# Shaping a helical minibinder against a DUF2867 protein

A phenylalanine in a loop marks this site on a DUF2867 domain-containing protein from Hyphomicrobiales. It lies between a largely hydrophobic helical surface and a charged loop, and a two-helix, 72-residue minibinder reaches across all three. Every structure and binding effect described here is computed, not measured.

Target sequence: MLSGTVHEIALALPHPAFPEADWGDTFEMRTNRHFDDAEHAARTIMNSLPAWASGLMDMRDRVVSPLGLKTGKAMMAAPDVECVGFFPVIAKSPDRILLGEDDRHLNFRVAVDLHADDQGQQVSLSTLVKRNNALGAGYLAVIIPFHKLIARAMLRSIR

Starting binder: SPESRIYARMAIIYQLATSIYFAIKEIIDEIEDARNPDEEERRRKQAERAAKRARAEQFQWYLFLHLLELAQ

This is the structural model for those sequences.
Amino acid sequence: MLSGTVHEIALALPHPAFPEADWGDTFEMRTNRHFDDAEHAARTIMNSLPAWASGLMDMRDRVVSPLGLKTGKAMMAAPDVECVGFFPVIAKSPDRILLGEDDRHLNFRVAVDLHADDQGQQVSLSTLVKRNNALGAGYLAVIIPFHKLIARAMLRSIR
Amino acid sequence: SPESRIYARMAIIYQLATSIYFAIKEIIDEIEDARNPDEEERRRKQAERAAKRARAEQFQWYLFLHLLELAQ
């Protein structure tokens, strides 16, 4: 498999990281970069926006803060919840970090897997969803094509 | 380029769909809160939902910017 090329691969259900999931996908990419562990890879993915995009994110925060609206960065920095990027950490080990949130409509998990062998490292990004009701199922159905484009872009950002 | 315009349109559609989803969730949450007589539990759930919403909004902005990057 060529380095820096993102491939969607089959995801088997039930999945060990989230056995309740009723939908999921996996994208994987080999990389010549070195990540210390799965958390390092996940944090790199979540911080991967180019400078112009990071600037727009910062400008949004500056505009909403004076209007009395709380910024997502301030809310994400809450000291009693460990997060990677935008999500609480559910579980972590050197080769897998599991992030996610439960909600009335959808429970979701994002798993970042890091596998190393004598050829280098492979990063996998899996999304796992439990659809709790019709609203959650409908939303997921609508956003799946957007999700797949974004998941590929997120992995390519760390190639 | 034609590809750039497609990705920009997808980013806008994604934001609209997600905004509608969150608006519907907020209405449902308000109905649930109106039915719950335990004021302390309501306030705790509202605080938890506010934290989740703030994280979700930042994530959606992050995802939107990735779609715009594809349009670049």

Each step makes substitutions in the binder and compares the result with the parent sequence, the best design so far.

## The hydrophobic surface and the charged loop

Step 1 is Y14A+W61D. Tyr14 in helix 1 rests against target Ile143 and Phe146, and Trp61 in helix 2 against target Met57 and Arg60. The calculation strongly disfavors the pair, and the binder cannot be placed with confidence. Losing aromatic surface from both helices probably costs too much, though neither change is isolated.

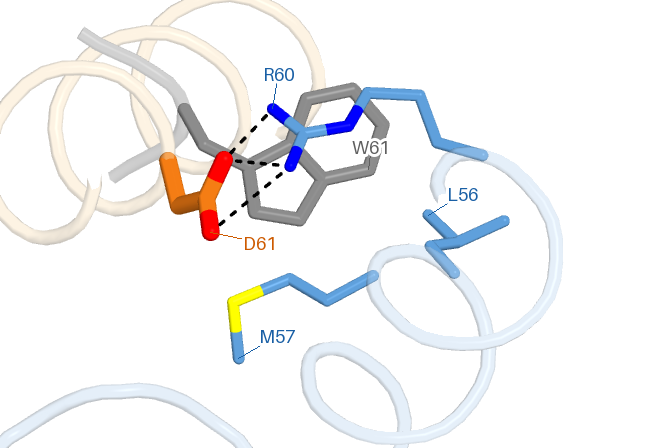
W61D beside target Leu56, Met57 and Arg60, with the old side chain gray, the new one orange and target residues blue. These views use one predicted model apiece and draw its polar contacts as dashes; the discussion ignores those that don't recur across predictions.

Step 2 tries E32H+Y62L. Glu32 forms a salt bridge with target Arg104, while Tyr62 lies among target Met46, Leu49, Phe86 and Met154 and hydrogen-bonds to Ser48 and the Ile45 backbone. Predicted binding is essentially unchanged, and the parent stays. His32 hydrogen-bonds to Arg104, and Leu62 retains Leu49 and Phe86, which may be enough.

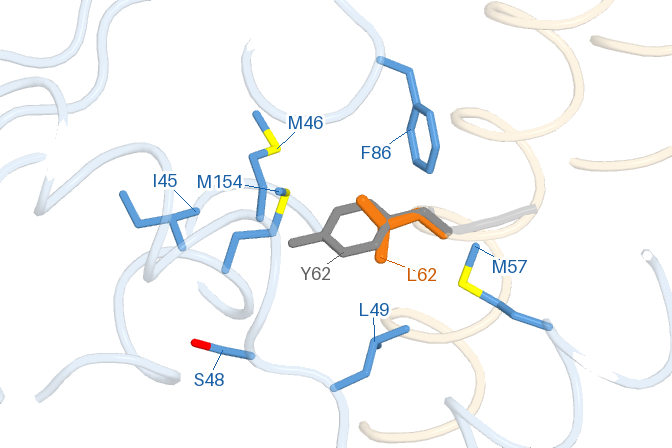
Y62L with target Met46, Leu49, Phe86 and Met154.

In step 3, I28E replaces a helix 1 isoleucine lying against target Arg104 and His105. The modelled interface improves, and this becomes the parent sequence. Glu28 still touches Arg104, but adds a salt bridge to it and a hydrogen bond to His105. A carboxylate apparently suits these polar neighbors better than a hydrocarbon does.

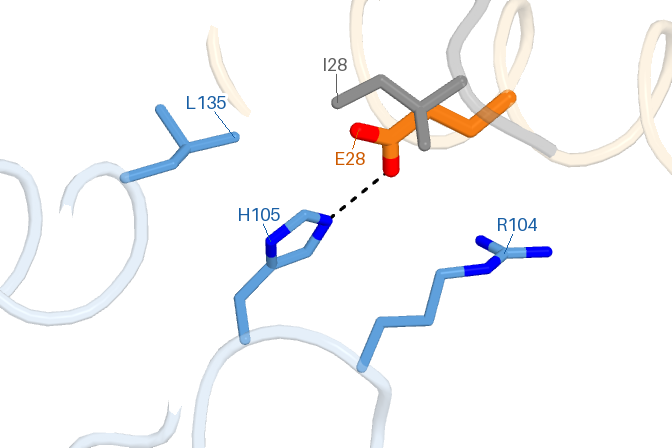
I28E with target Arg104, His105 and Leu135.

## Helix 2 along the target

Step 4, H66M, removes a hydrogen bond from His66 to the backbone of target Ser48. The calculation is indifferent, so histidine stays. Met66 reaches target Leu49, Ala153 and Met154, plausibly trading a polar contact for packing of similar worth.

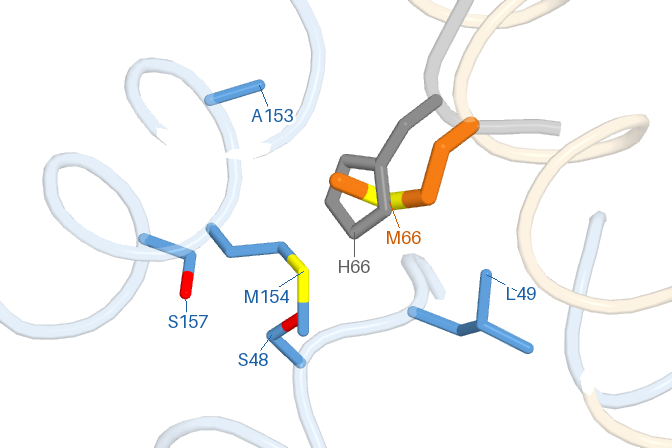
H66M with target Ser48, Leu49, Ala153 and Met154.

Step 5 combines R55T+Q58N+Q60S. Arg55 lies along target Phe86 and Pro88 and pairs with Glu101. Gln58 touches target Gly72, Met76 and Phe86, while Gln60 has no lasting partner. The variant is inferior by the score. Thr55 and Asn58 both keep Phe86, and Asn58 hydrogen-bonds to target Arg60, but the shorter side chains lose their other partners, a likely cost.

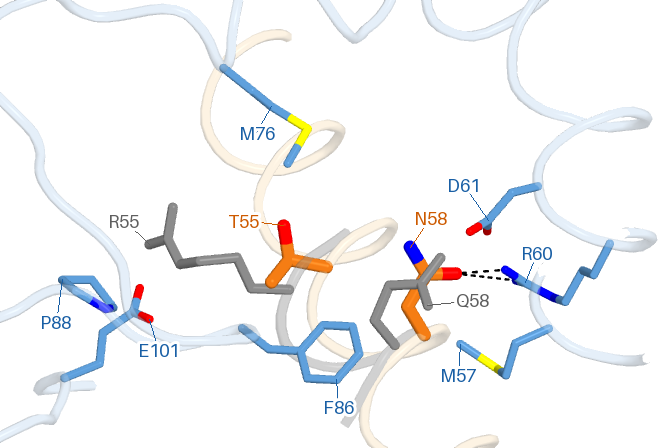
Q58N and R55T with target Arg60, Met76, Phe86, Pro88 and Glu101.

For step 6, A54E+Y62F+E69Q alters Ala54 against target Met75, Tyr62 in its hydrophobic pocket, and Glu69 against target Pro50. Predicted binding holds level, and nothing is adopted. Glu54 pairs with target Arg60 but nears the like-charged Asp61, effects that may cancel. Gln69 keeps Pro50, and Phe62 keeps the ring's packing, suggesting that the hydroxyl is dispensable.

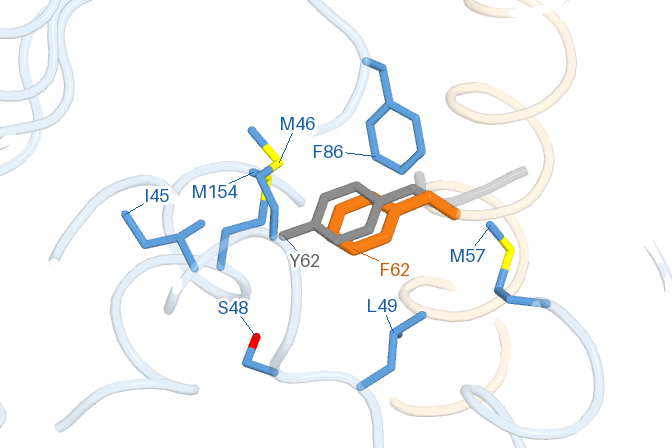
Y62F with target Ile45, Met46, Leu49, Phe86 and Met154.

Step 7 brings F59M+L63N+H66M. Phe59 contacts target Phe86 and Phe87, Leu63 contacts target Ile150, and His66 bonds to the target Ser48 backbone. The calculation strongly favors this variant, which becomes the parent. Met59 and Asn63 keep their predecessors' partners, Met66 meets target Leu49, Ala153 and Met154, and binder Leu67 gains target Leu149. Since H66M alone is neutral, the gain seems to need one or both other substitutions, though the contacts do not explain its size.

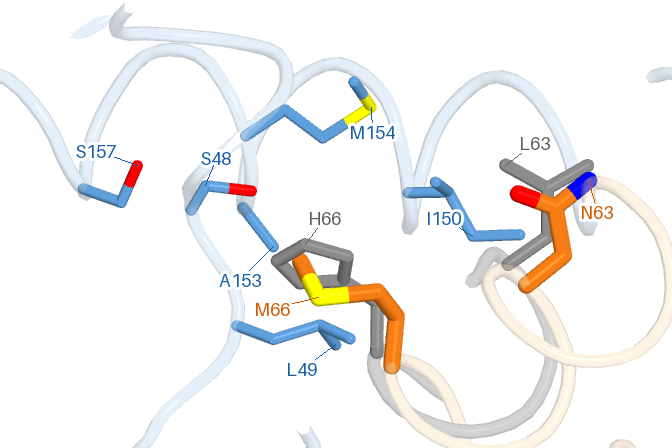
H66M and L63N with target Leu49, Ile150, Ala153 and Met154.

Step 8 is K25S+R55F+M66E. Lys25 pairs with target Asp103 and touches His105, Arg55 bridges to target Glu101 beside Phe86, and Met66 occupies its nonpolar patch. Predicted binding is reduced. Ser25 only grazes the loop, and Phe55 spreads over target Gly72, Lys73, Met76, Cys83 and Phe86 without the salt bridge. Glu66 hydrogen-bonds to target Ser48 but puts charge among Leu49, Ile150 and Met154. Any of these could contribute.

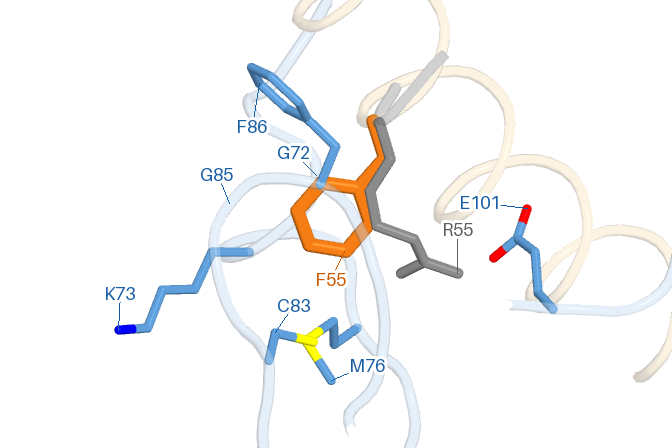
R55F with target Gly72, Lys73, Met76, Cys83, Phe86 and Glu101.

## Both helices and the rim

Step 9, Y7W+T18F, enlarges two helix 1 residues, Tyr7 against target Leu149 and Thr18 against target Tyr139. The modelled interface deteriorates sharply. Trp7 keeps Leu149, but Phe18 hardly reaches Tyr139, and binder Met10 and Leu67 both lose Leu149. The extra bulk may disturb how the helices settle.

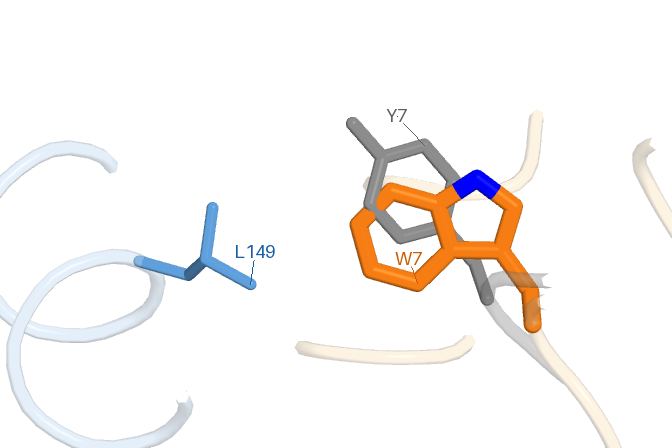
Y7W beside target Leu149.

Step 10 applies E39P+Y62F+N63P to helix 2. Glu39 has no stable target partner, Tyr62 touches target Ser48, Leu49, Met57, Phe86 and Met154, and Asn63 touches target Ile150. The result is far inferior by the score. Pro39 remains uninvolved and Pro63 keeps Ile150, but Phe62 retains only Leu49 and Met154. Proline lacks the amide hydrogen a helix needs, making mid-helix Pro63 the likeliest cause.

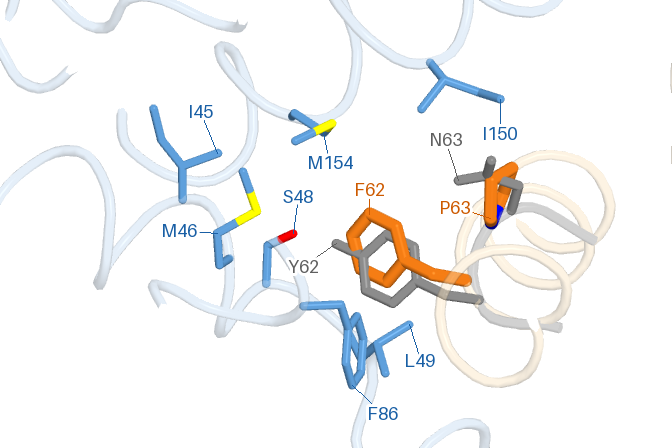
Y62F and N63P with target Leu49, Phe86, Ile150 and Met154.

In step 11, K25Q+W61Q changes the lysine paired with target Asp103 and the tryptophan against target Met57 and Arg60. The score is about even, and the parent stands. Gln25 hydrogen-bonds to Asp103, while Gln61 touches Met57 and hydrogen-bonds to Arg60. Glutamine seems long enough to serve the same neighbors.

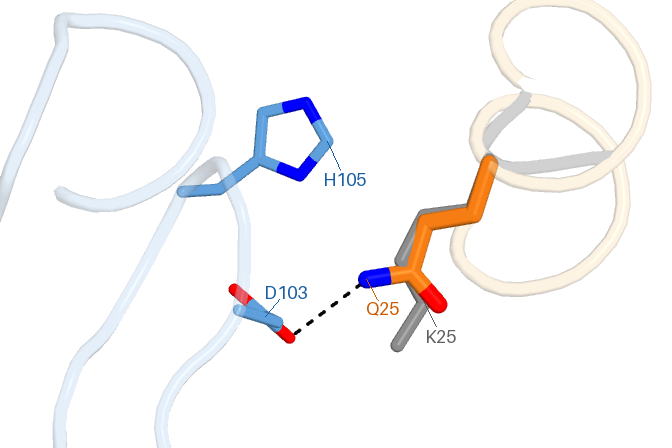
K25Q with target Asp103 and His105.

Step 12 tests Y7L+R55L+L65A. Tyr7 meets target Leu149, Arg55 meets target Phe86, Pro88 and Glu101, and Leu65 nestles among target Leu49, Ala53, Leu56 and Met57. The calculation disfavors the set. Leu7 scarcely reaches Leu149, Leu55 touches target Met76 and Phe86 with no salt bridge, and Ala65 contacts only target Trp52. Thinner packing and the lost charge pair are both plausible causes.

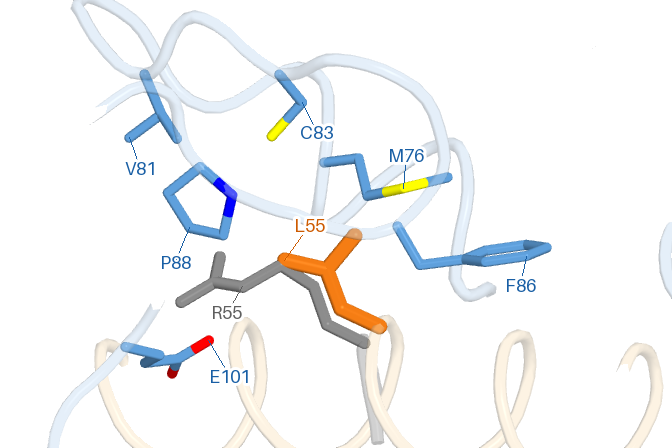
R55L with target Met76, Phe86, Pro88 and Glu101.

Step 13, E57F+L68F, replaces Glu57, salt-bridged to target Arg60, and Leu68, which just brushes target Trp52. Predicted binding is reduced. Phe68 now lies against Trp52, but Phe57 makes little contact with Arg60. The added packing apparently fails to repay the lost polar interaction.

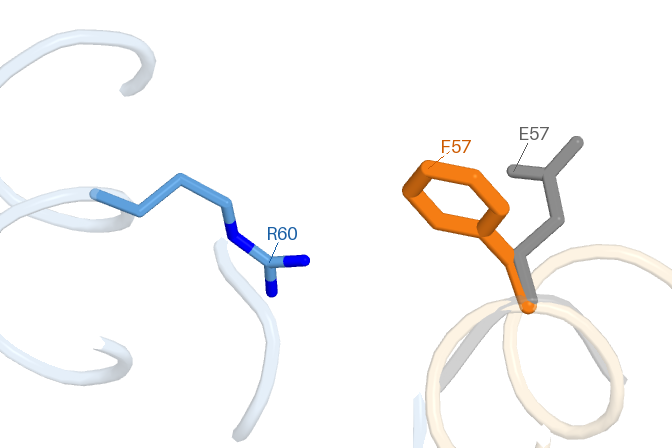
E57F beside target Arg60.

Step 14 makes K25Q alone, at the lysine contacting target Asp103 and His105. The modelled interface neither improves nor deteriorates appreciably, so lysine stays. Gln25 hydrogen-bonds to Asp103 and keeps His105, so the positive charge appears optional. This also implies that W61Q costs little in step 11.

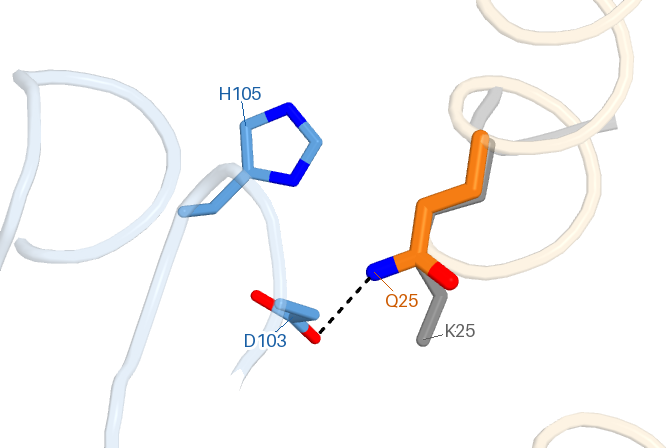
K25Q alone, with target Asp103 and His105.

## Around the target's aromatic residues

Step 15 is Y21D+Q58R+Y62E. Tyr21 hydrogen-bonds to target Asp103 and touches His105 and Tyr139, Gln58 lies against target Gly72 and Phe86, and Tyr62 fills the pocket beside Phe86. The variant is far inferior by the score and yields no reliable binding arrangement. Asp21 might repel Asp103 and Glu62 would bury a charge, but the three effects cannot be separated.

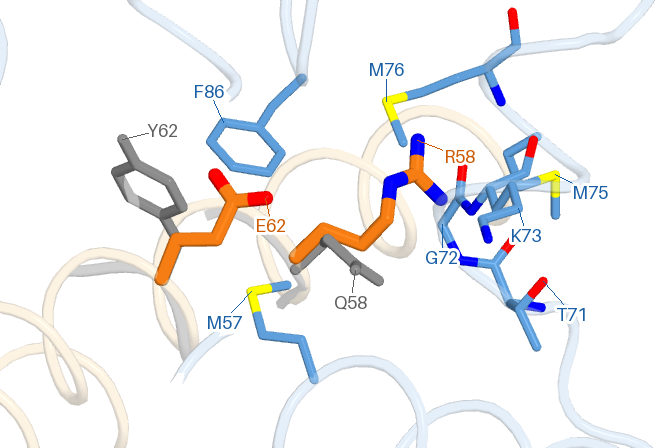
Y62E and Q58R laid onto the earlier design's pose, with target Met57, Gly72, Met76 and Phe86.

Step 16 pairs E57S+L67E, altering the partner of target Arg60 and a leucine against target Leu149 and Ile150. Predicted binding is greatly reduced. Ser57 still hydrogen-bonds to Arg60, whereas Glu67 loses both partners and touches target Phe146. Charge on this nonpolar surface is probably the main penalty, although the weaker link to Arg60 may add to it.

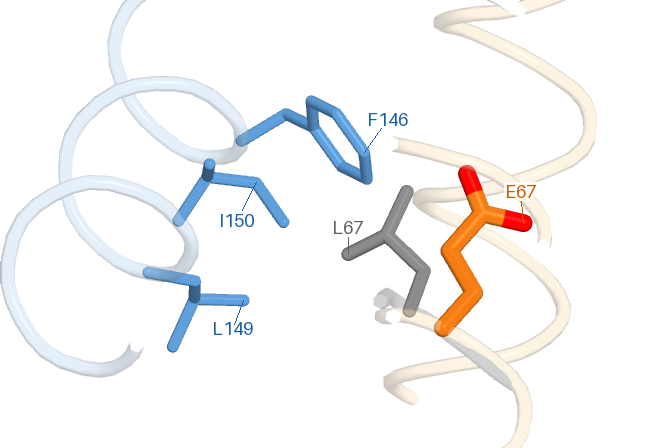
L67E with target Phe146, Leu149 and Ile150.

Step 17 makes A17V+Y62F. Ala17 falls almost short of target Tyr139 and Val142, and Tyr62 hydrogen-bonds to target Ser48 from its pocket. The calculation favors the pair, and both are carried forward. Val17 now fits against Tyr139 and Val142, while Phe62 gives up the hydrogen bond and contacts target Met46, Leu49, Phe86 and Met154. Snugger nonpolar packing is the likely reason, though neither substitution is tested alone.

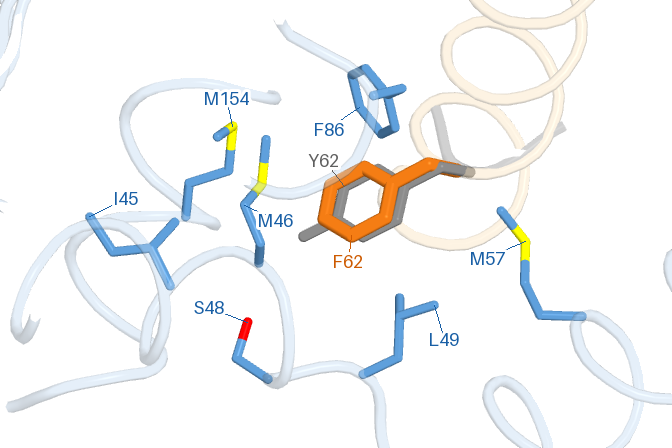
Y62F with target Met46, Ser48, Leu49, Phe86 and Met154.

## The whole interface

The best design carries A17V+I28E+F59M+Y62F+L63N+H66M. It is far superior to the start by the score, with a confidently predicted interface.

Final binder: SPESRIYARMAIIYQLVTSIYFAIKEIEDEIEDARNPDEEERRRKQAERAAKRARAEQMQWFNFLMLLELAQ

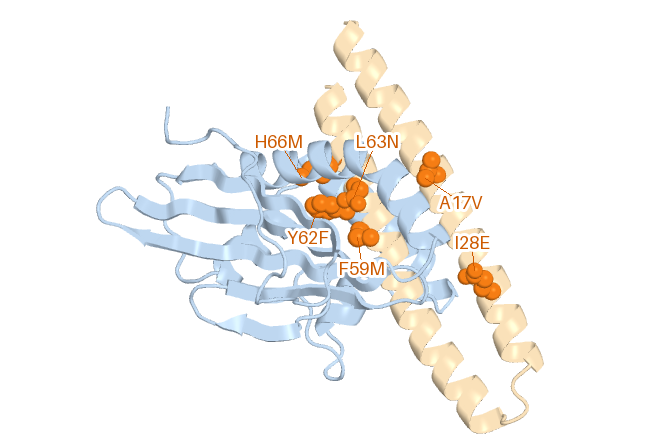
The final complex, with the target pale blue, the binder pale orange and side chains that differ from the start as orange spheres.

The predictions favor a hydrophobic center on the binder. Phe62, Leu65, Met66 and Leu67 cover the target surface running from Phe86 through Leu49 to Leu149 and Ile150, with Met59 and the polar Asn63 alongside. Position 62 also appears to accept tyrosine or leucine. On helix 1, Tyr7, Met10, Tyr14, Val17, Thr18 and Tyr21 follow the target helix bearing Tyr139, Phe146 and Leu149.

At the rim, the predictions favor complementary polar side chains. The clearest single gain is glutamate at binder position 28, facing target Arg104 and His105. Every variant replacing Arg55 or Glu57, the partners of target Glu101 and Arg60, is disfavored, though always alongside other changes. Positions 25 and 61 tolerate glutamine.

The same calculations, mostly from combined substitutions, argue against acidic residues at binder positions 21, 62, 66 and 67, proline in the middle of helix 2, larger rings at 7 and 18 together, and trimming Tyr14 or Leu65 to alanine.